# Reading an antibody interface with GlmS

The target, from glutamine--fructose-6-phosphate aminotransferase (GlmS) of Sulfurisphaera tokodaii: VIEEIKNAERVIVIGAGTSYHAGLYFSIELNRLGINSLPVIASEYYNVRSKKGDLVFAISQSGETIDVLQGIRMMRNSGAKIISLTNVIESAIARESDYKIYMRAGPEIGVAATKTFTTQLASILFILSVLKKENLKKMEK

The starting antibody Fv: VH: QLQLQESGPGLVKPSETLTLTCTVSGGSISSYTYYWVWIRQPPGKGLEWIGHIYYKGHTNYNPSLKSRVTVSVDTSKNQFSLKLNSVAATDTALYYCARTDYNDSGVAFDIWGQGTLVTVSS VL: QSALTQPASVSGSPGQSITISCTGTSSDVGSYNMVSWYQQHPGKAPELMIYKVSNRPSGVSDRFSGSKSGNTASLTISGLQAEDEADYYCSSHAGSYTYVFGGGTKLTVL

Predicted structure:
């Protein structure tokens, strides 16, 4: 997953409601690291033109958010690869993604679904921390 | 706190066009997290989803009604509307407007209006 | 008729548990975790009881629970009370923003 993010021509981050706000934060931090990123409100996915070389990072706790599902279908049909961040194995969004991240991966992420936004942020912070470490190693080289 | 209220005629003649309006109060119709929905219930029968609209104007409709249905939104009035063409007796129903949250809540109609009875009769 | 099949009626005595079924297809209930349940008392608008198969909105009693297996979703009401007497409808996403309701189930509390 980290290598896919680093090698993408653009990282499109799509989510709805609170997941959009988590994705906005992620997109801002990716741009600060020099990774081209575009945050997308899922209900407006039809305004985004994707292409081969794009990586779509889809955020949906349930994996069933309809606007996200329709957005990733459109973008995958245009050649983009899809990474999903969800908490439900075999959800619709997870089944249609090329790569899957489940929110239970971090030490504090084993908490009940009522902490959805917090678990999304924890997963995003972990990804960002790994990307930052990779940047520092390259600069030392 | 957010409330929905249907308005429109209670009686419509066959072959004419039914127009209903739903007024949103206690909140804004301009939301990227909600869709605004029409549902109907013929007397003594079950619920039928008609369609919905996003506040920027895009819509989806029940395939069985799609040829006769138009849903529109007027954000300046905080309202959305239903137009059903060429009505027949089978369109007699209690018409509800509703809100749905399509985000991480899935398909859930969490707020409903009180409903307005529309009778199609000569 | 309705896209989802529910029994026309069910009954139970106070304190019992009852289950209402909602059978769809692999293209709706079987493909999506987006089943909702609504309670409708006579003369009233429907009220959301369960969403996303098993979630309760704030204010809904934990006596109401939902589940699904394959193409069938279920609503279970435990500790049946007189006020539970109502019509119950399921609904599901059926792809491409299409939504379908079940035909409804009349619950009678004996």
């Amino acid at each position: 997953v980290i290598e896919e993010i680093k090698n993408a021509e653009r990282v499109i981050v799509i989510g709805a409601g609170t997941s959009y706000h988590a994705g906005l934060y992620f997109s801002i931090e990716l741009n600060r690291l020099g990774i081209n990123s575009l945050p997308v409100i899922a209900s407006e996915y039809y305004n985004v033109r994707s292409k081969k070389g794009d990586l779509v990072f889809a955020i949906s706790q349930s994996g069933e958010t309809i606007d996200v599902l329709q957005g990733i279908r459109m973008m995958r049909n245009s050649g983009a690869k899809i990474i999903s961040l969800t908490n439900v194995i075999e959800s619709a969004i997870a089944r249609e993604s090329d790569y899957k991240i489940y929110m239970r991966a971090g030490p504090e992420i084993g908490v009940a679904a009522t902490k959805t936004f917090t678990t999304q942020l924890a997963s995003i912070l972990f990804i960002l921390s790994v990307l930052k470490k990779e940047n520092l190693k390259k600069m030392e080289k | 706190q957010l409330q929905l209220q249907e308005s429109g005629p209670g009686l419509v003649k066959p072959s004419e066009t039914l127009t209903l309006t739903c007024t949103v109060s206690g909140g804004s119709i301009s939301s990227y997290t909600y869709y605004w929905v029409w549902i109907r219930q013929p007397p003594g029968k079950g619920l039928e989803w008609i369609g919905h609209i996003y506040y920027k104007g895009h819509t989806n409709y029940n395939p069985s009604l799609k040829s006769r249905v138009t849903v529109s939104v007027d954000t300046s009035k905080n309202q959305f509307s239903l137009k059903l063409n060429s009505v027949a007796a089978t369109d007699t129903a209690l018409y509800y407007c509703a809100r749905t949250d399509y985000n991480d809540s899935g398909v859930a109609f969490d707020i409903w209006g009180q409903g307005t009875l529309v009778t199609v009769s000569s | 008729q309705s896209a989802l099949t529910q029994p026309a009626s069910v009954s139970g005595s106070p304190g019992q548990s009852i289950t209402i079924s909602c059978t769809g297809t692999s293209s709706d209930v079987g493909s999506y975790n987006m089943v909702s349940w609504y309670q409708q008392h006579p003369g009233k608008a429907p009220e959301l009881m369960i969403y996303k198969v098993s979630n309760r909105p704030s204010g809904v009693s934990d006596r109401f629970s939902g589940s699904k297996s394959g193409n069938t979703a279920s609503l279970t009401i435990s500790g049946l009370q007189a006020e539970d007497e109502a019509d119950y409808y399921c609904s599901s996403h059926a792809g491409s923003y299409t939504y379908v309701f079940g035909g409804g189930t009349k619950l009678t509390v004996l």

Antibody residues carry H: or L: for the heavy or light chain, and target residues have no prefix. Numbering runs sequentially along each chain, without an antibody numbering scheme.

The site spans loops and helices. The heavy chain's CDR-H2 loop faces target S43, E44 and Y46, while CDR-H3 and the light chain gather around E64, T65, I66 and D67. All structures and binding outcomes here are computed, and none has been measured. Each mutant is built on and compared with the baseline, the best design so far.

## The heavy-chain loops

Q: What's the binding verdict on H:H58F?

A: Unfavorable: predicted binding is far weaker. The histidine in CDR-H2 rests against target Y46. Phenylalanine keeps a ring but drops the polar nitrogens, and the antibody can no longer be placed reliably, so contacts cannot tell us why.

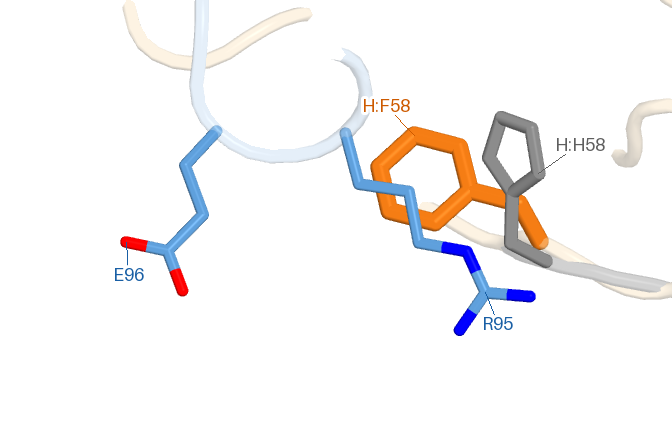
H:H58F near target R95 and E96, with the old binder laid onto the new pose; the old side chain is gray, the new one orange and target residues blue. Throughout, dashed lines are the polar contacts of just the one model drawn; a bond that most other predictions lack is treated as absent in the text.

Q: What consequence does H:T33Y have for binding?

A: Binding is predicted to become much weaker. This CDR-H1 threonine only grazes target G17. A bulky tyrosine may not fit there, although the mutant's pose is too uncertain to confirm that.

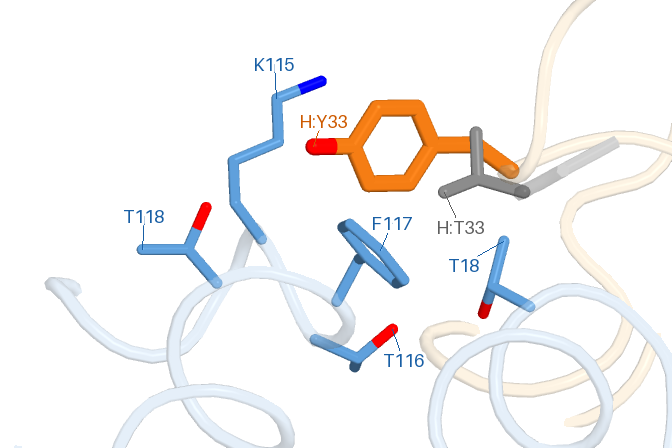
H:T33Y near target T18 and K115 to T118, with the old binder overlaid on the new pose.

Q: Does H:H58R raise, lower or preserve binding?

A: It raises predicted binding, and this mutant becomes the baseline. Arginine keeps the contact with Y46 and adds a hydrogen bond to the backbone of S43, which suggests that a long hydrogen-bond donor suits this spot.

Other shifts may contribute. H:D104 gains hydrogen bonds to S60 and the Q61 backbone, and the L:G95 backbone bonds to R73. Meanwhile, H:N103 loses its backbone bond to T65, and L:M34 leaves I66.

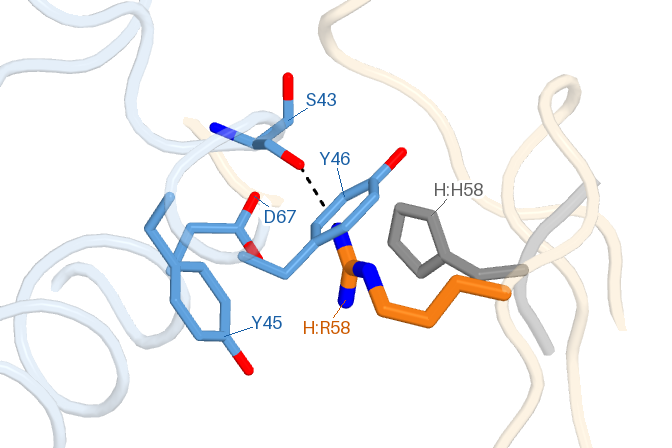
H:H58R with target S43, Y45, Y46 and D67.

Q: Would H:Y102R + H:N103R help or hurt the interaction?

A: Hurt, and badly, according to the prediction. In the baseline's CDR-H3, H:Y102 lies against I66 and H:N103 against A16, whereas the mutant has no trustworthy pose. Adjacent positive charges are plausibly poor partners for these nonpolar residues, but neither mutation can be blamed alone.

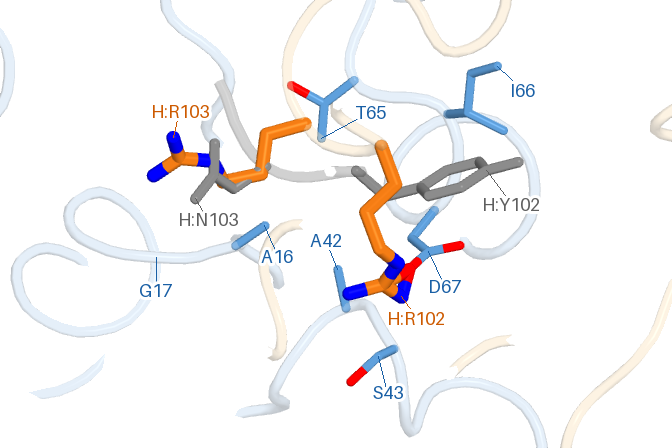
H:Y102R + H:N103R with target A16, G17, S43, T65, I66 and D67.

## CDR-H3 and the surrounding loops

Q: Can you tell me whether H:Y102F + L:Y99W improves affinity?

A: No, predicted affinity is about steady, and the baseline stays. H:F102 still covers I66 and also touches D67. In CDR-L3, L:W99 reaches I66, where the baseline's tyrosine has no consistent contact.

Elsewhere, gains such as a salt bridge from H:R58 to D67 come with the loss of light-chain hydrogen bonds to R73. These aromatic swaps seem tolerated together, though their effects could be cancelling.

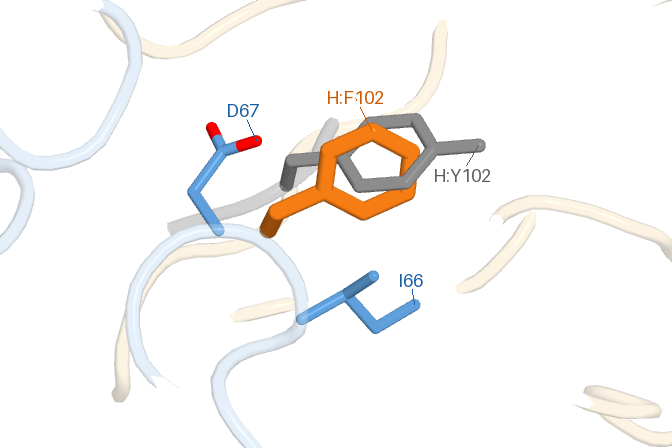
H:Y102F with target I66 and D67.

Q: In the model, does H:Y54F + H:N103T tighten or loosen the complex?

A: It loosens the modelled complex. H:Y54 in CDR-H2 hydrogen-bonds to S43 and E44 and nestles against them and Y46. Phenylalanine retains only the packing with S43. H:T103 keeps the contact with A16 and adds G17. The missing tyrosine hydroxyl is a likely cause, but this pair cannot isolate it.

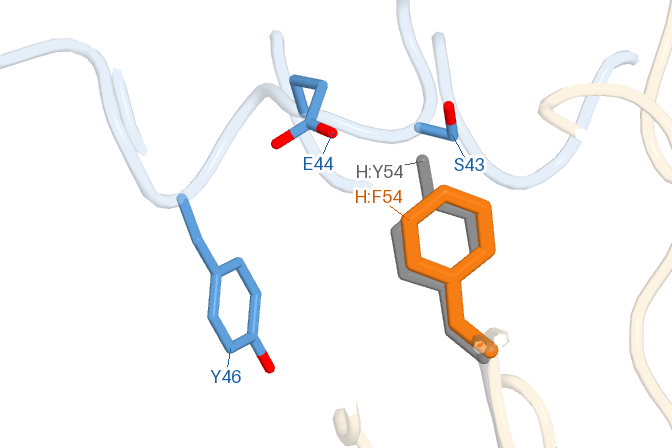
H:Y54F with target S43, E44 and Y46.

Q: What's the verdict on H:N103G + L:M34L?

A: Favorable: stronger predicted binding, so both mutations join the baseline. In CDR-L1, leucine keeps methionine's contact with E64 and also meets the nonpolar I66. Glycine gives up asparagine's packing on A16 and merely brushes A16 and T65.

Next door, H:Y102 gains a backbone-to-backbone hydrogen bond with D67, while H:D104 loses its bonds to S60 and Q61. Glycine may let the loop settle differently, and leucine may fit I66 better, but the credit belongs to the pair.

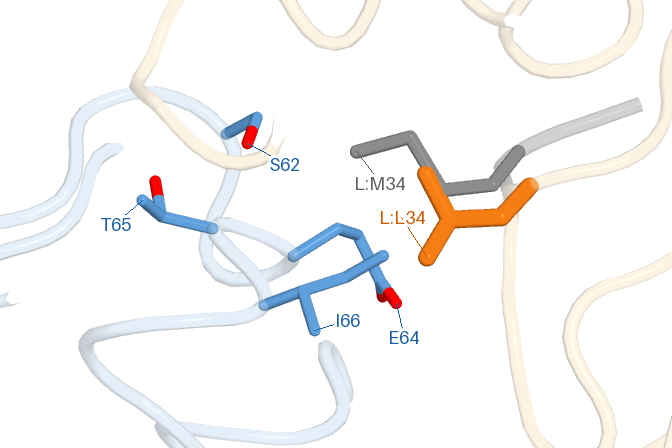
L:M34L with target S62, E64, T65 and I66.

## CDR-H2 and target S43 to Y46

Q: What does H:R58V do to binding?

A: Computed binding becomes weaker, so arginine stays. Valine still touches Y46 but cannot hydrogen-bond to the S43 backbone, and H:Y54 loses its own contact with Y46. Together with the histidine and phenylalanine results, this suggests that the position rewards reach and polarity more than nonpolar bulk.

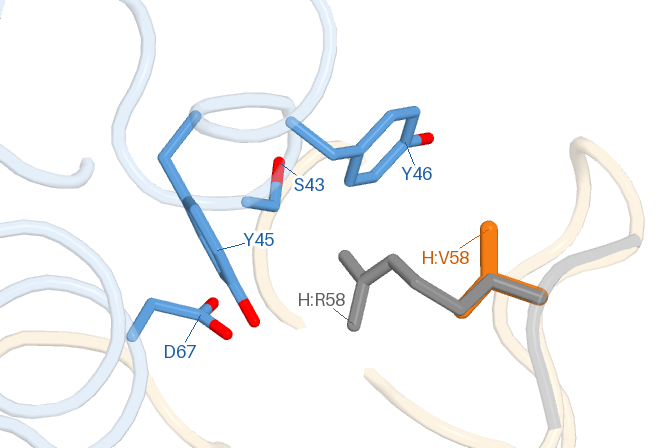
H:R58V with target S43, Y45, Y46 and D67.

Q: Does H:Y54M raise, lower or preserve binding?

A: It lowers predicted binding. Methionine only skims S43 and Y46, giving up the ring's packing and the hydrogen bonds to S43 and E44. H:Y55 picks up a bond to E44 and H:R58 a salt bridge to D67, but these apparently do not compensate.

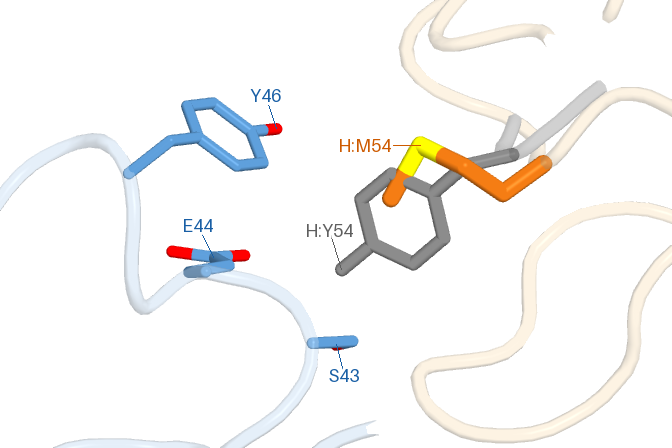
H:Y54M with target S43, E44 and Y46.

## The light-chain loops and CDR-H2

Q: Would L:H93F help or hurt?

A: Neither, really: predicted binding is about the same, and histidine stays. Either ring at this CDR-L3 position sits against I66, so a more hydrophobic ring alone seems to offer little.

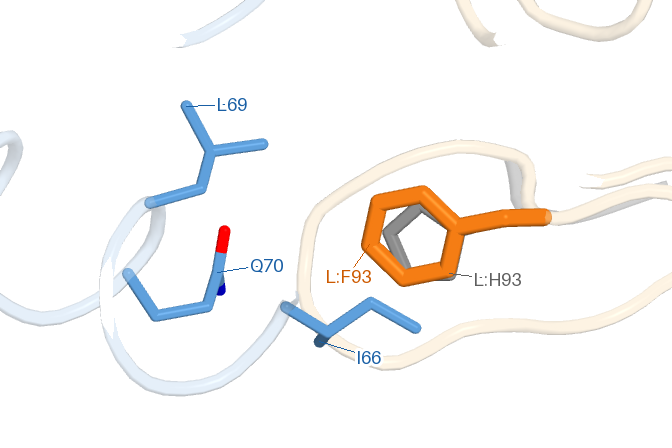
L:H93F with target I66, L69 and Q70.

Q: Can you tell me whether L:H93Y improves affinity?

A: Yes, predicted affinity improves slightly, and the mutation enters the baseline. Tyrosine keeps the contact with I66 and adds a hydrogen bond to Q70. Since phenylalanine makes no real difference, the hydroxyl probably supplies the small gain.

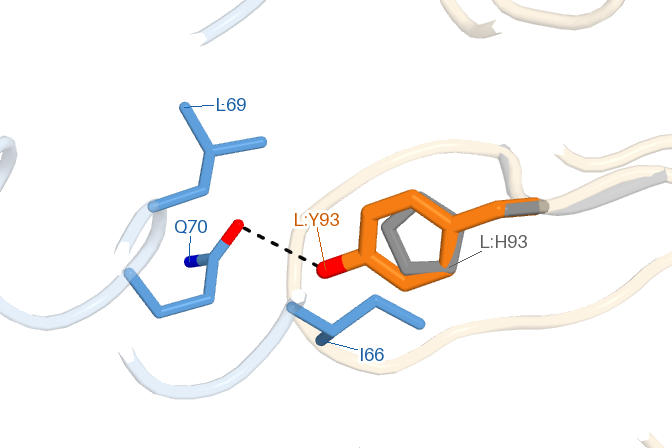
L:H93Y with target I66, L69 and Q70.

Q: Does H:Y54F on its own tighten or loosen the complex?

A: It loosens the modelled complex. The hydrogen bonds to S43 and E44 disappear, along with packing against E44 and Y46, leaving the ring on S43. This time only the hydroxyl is removed, which supports the idea that it both bonds to the target and holds the ring in place.

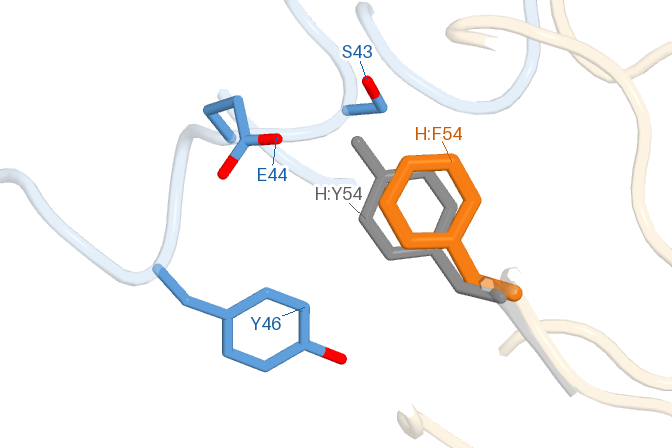
H:Y54F beside target S43, E44 and Y46.

Q: What's the binding verdict on L:Y97W?

A: Unfavorable: weaker binding is predicted. This CDR-L3 tyrosine lies against Y45, I66 and Q70 and hydrogen-bonds to D67. Tryptophan touches all of them but loses that bond, and H:D104 trades its bond to T65 for bonds to T18 and the S19 backbone. A larger ring seems a poor substitute for a hydroxyl placed beside D67.

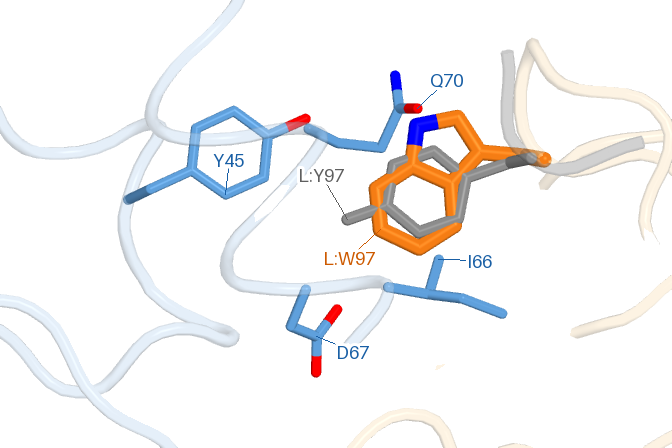
L:Y97W with target Y45, I66, D67 and Q70.

Q: What consequence does H:Y54H + L:N33H have for binding?

A: Binding is expected to become weaker. In CDR-L1, L:H33 keeps asparagine's packing and backbone hydrogen bond with E64. H:H54, however, only rests on S43, without tyrosine's hydrogen bonds. Histidine may be too short to make them, which points to the heavy-chain mutation, though neither is tested alone.

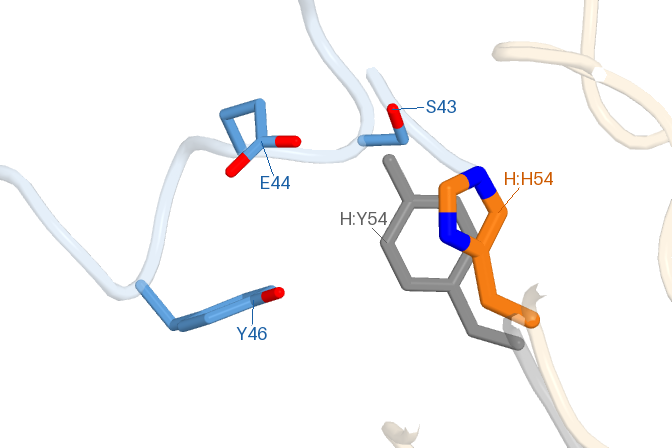
H:Y54H with target S43, E44 and Y46.

## The whole interface

The best design of the series carries H:H58R + H:N103G + L:M34L + L:H93Y. Its predicted binding is far better than the starting design's, with moderate confidence in the modelled interface.

Its sequence: VH: QLQLQESGPGLVKPSETLTLTCTVSGGSISSYTYYWVWIRQPPGKGLEWIGHIYYKGRTNYNPSLKSRVTVSVDTSKNQFSLKLNSVAATDTALYYCARTDYGDSGVAFDIWGQGTLVTVSS VL: QSALTQPASVSGSPGQSITISCTGTSSDVGSYNLVSWYQQHPGKAPELMIYKVSNRPSGVSDRFSGSKSGNTASLTISGLQAEDEADYYCSSYAGSYTYVFGGGTKLTVL

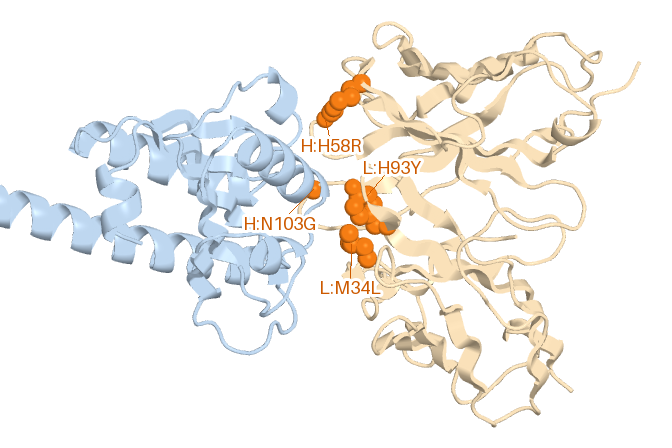
The final complex, with the target pale blue, the binder pale orange and side chains that differ from the start as orange spheres.

So what does this target want? Along S43 to Y46, the predictions favor side chains that both pack and donate hydrogen bonds, namely H:Y54 and H:R58. Around I66, they favor rings with hydroxyls that reach polar neighbors: L:Y97 to D67 and, for a slight gain, L:Y93 to Q70. Aromatics at H:102 and L:99 also cover I66, with some apparent freedom of choice, and small H:G103 with nonpolar L:L34 is favored as a pair. H:K56 forms a salt bridge with E44 and H:Y35 bonds to D67, though neither is varied here.

The predictions argue against replacing H:Y54, putting phenylalanine or valine at H:58, enlarging H:T33 to tyrosine or L:Y97 to tryptophan, and placing arginines together at H:102 and H:103.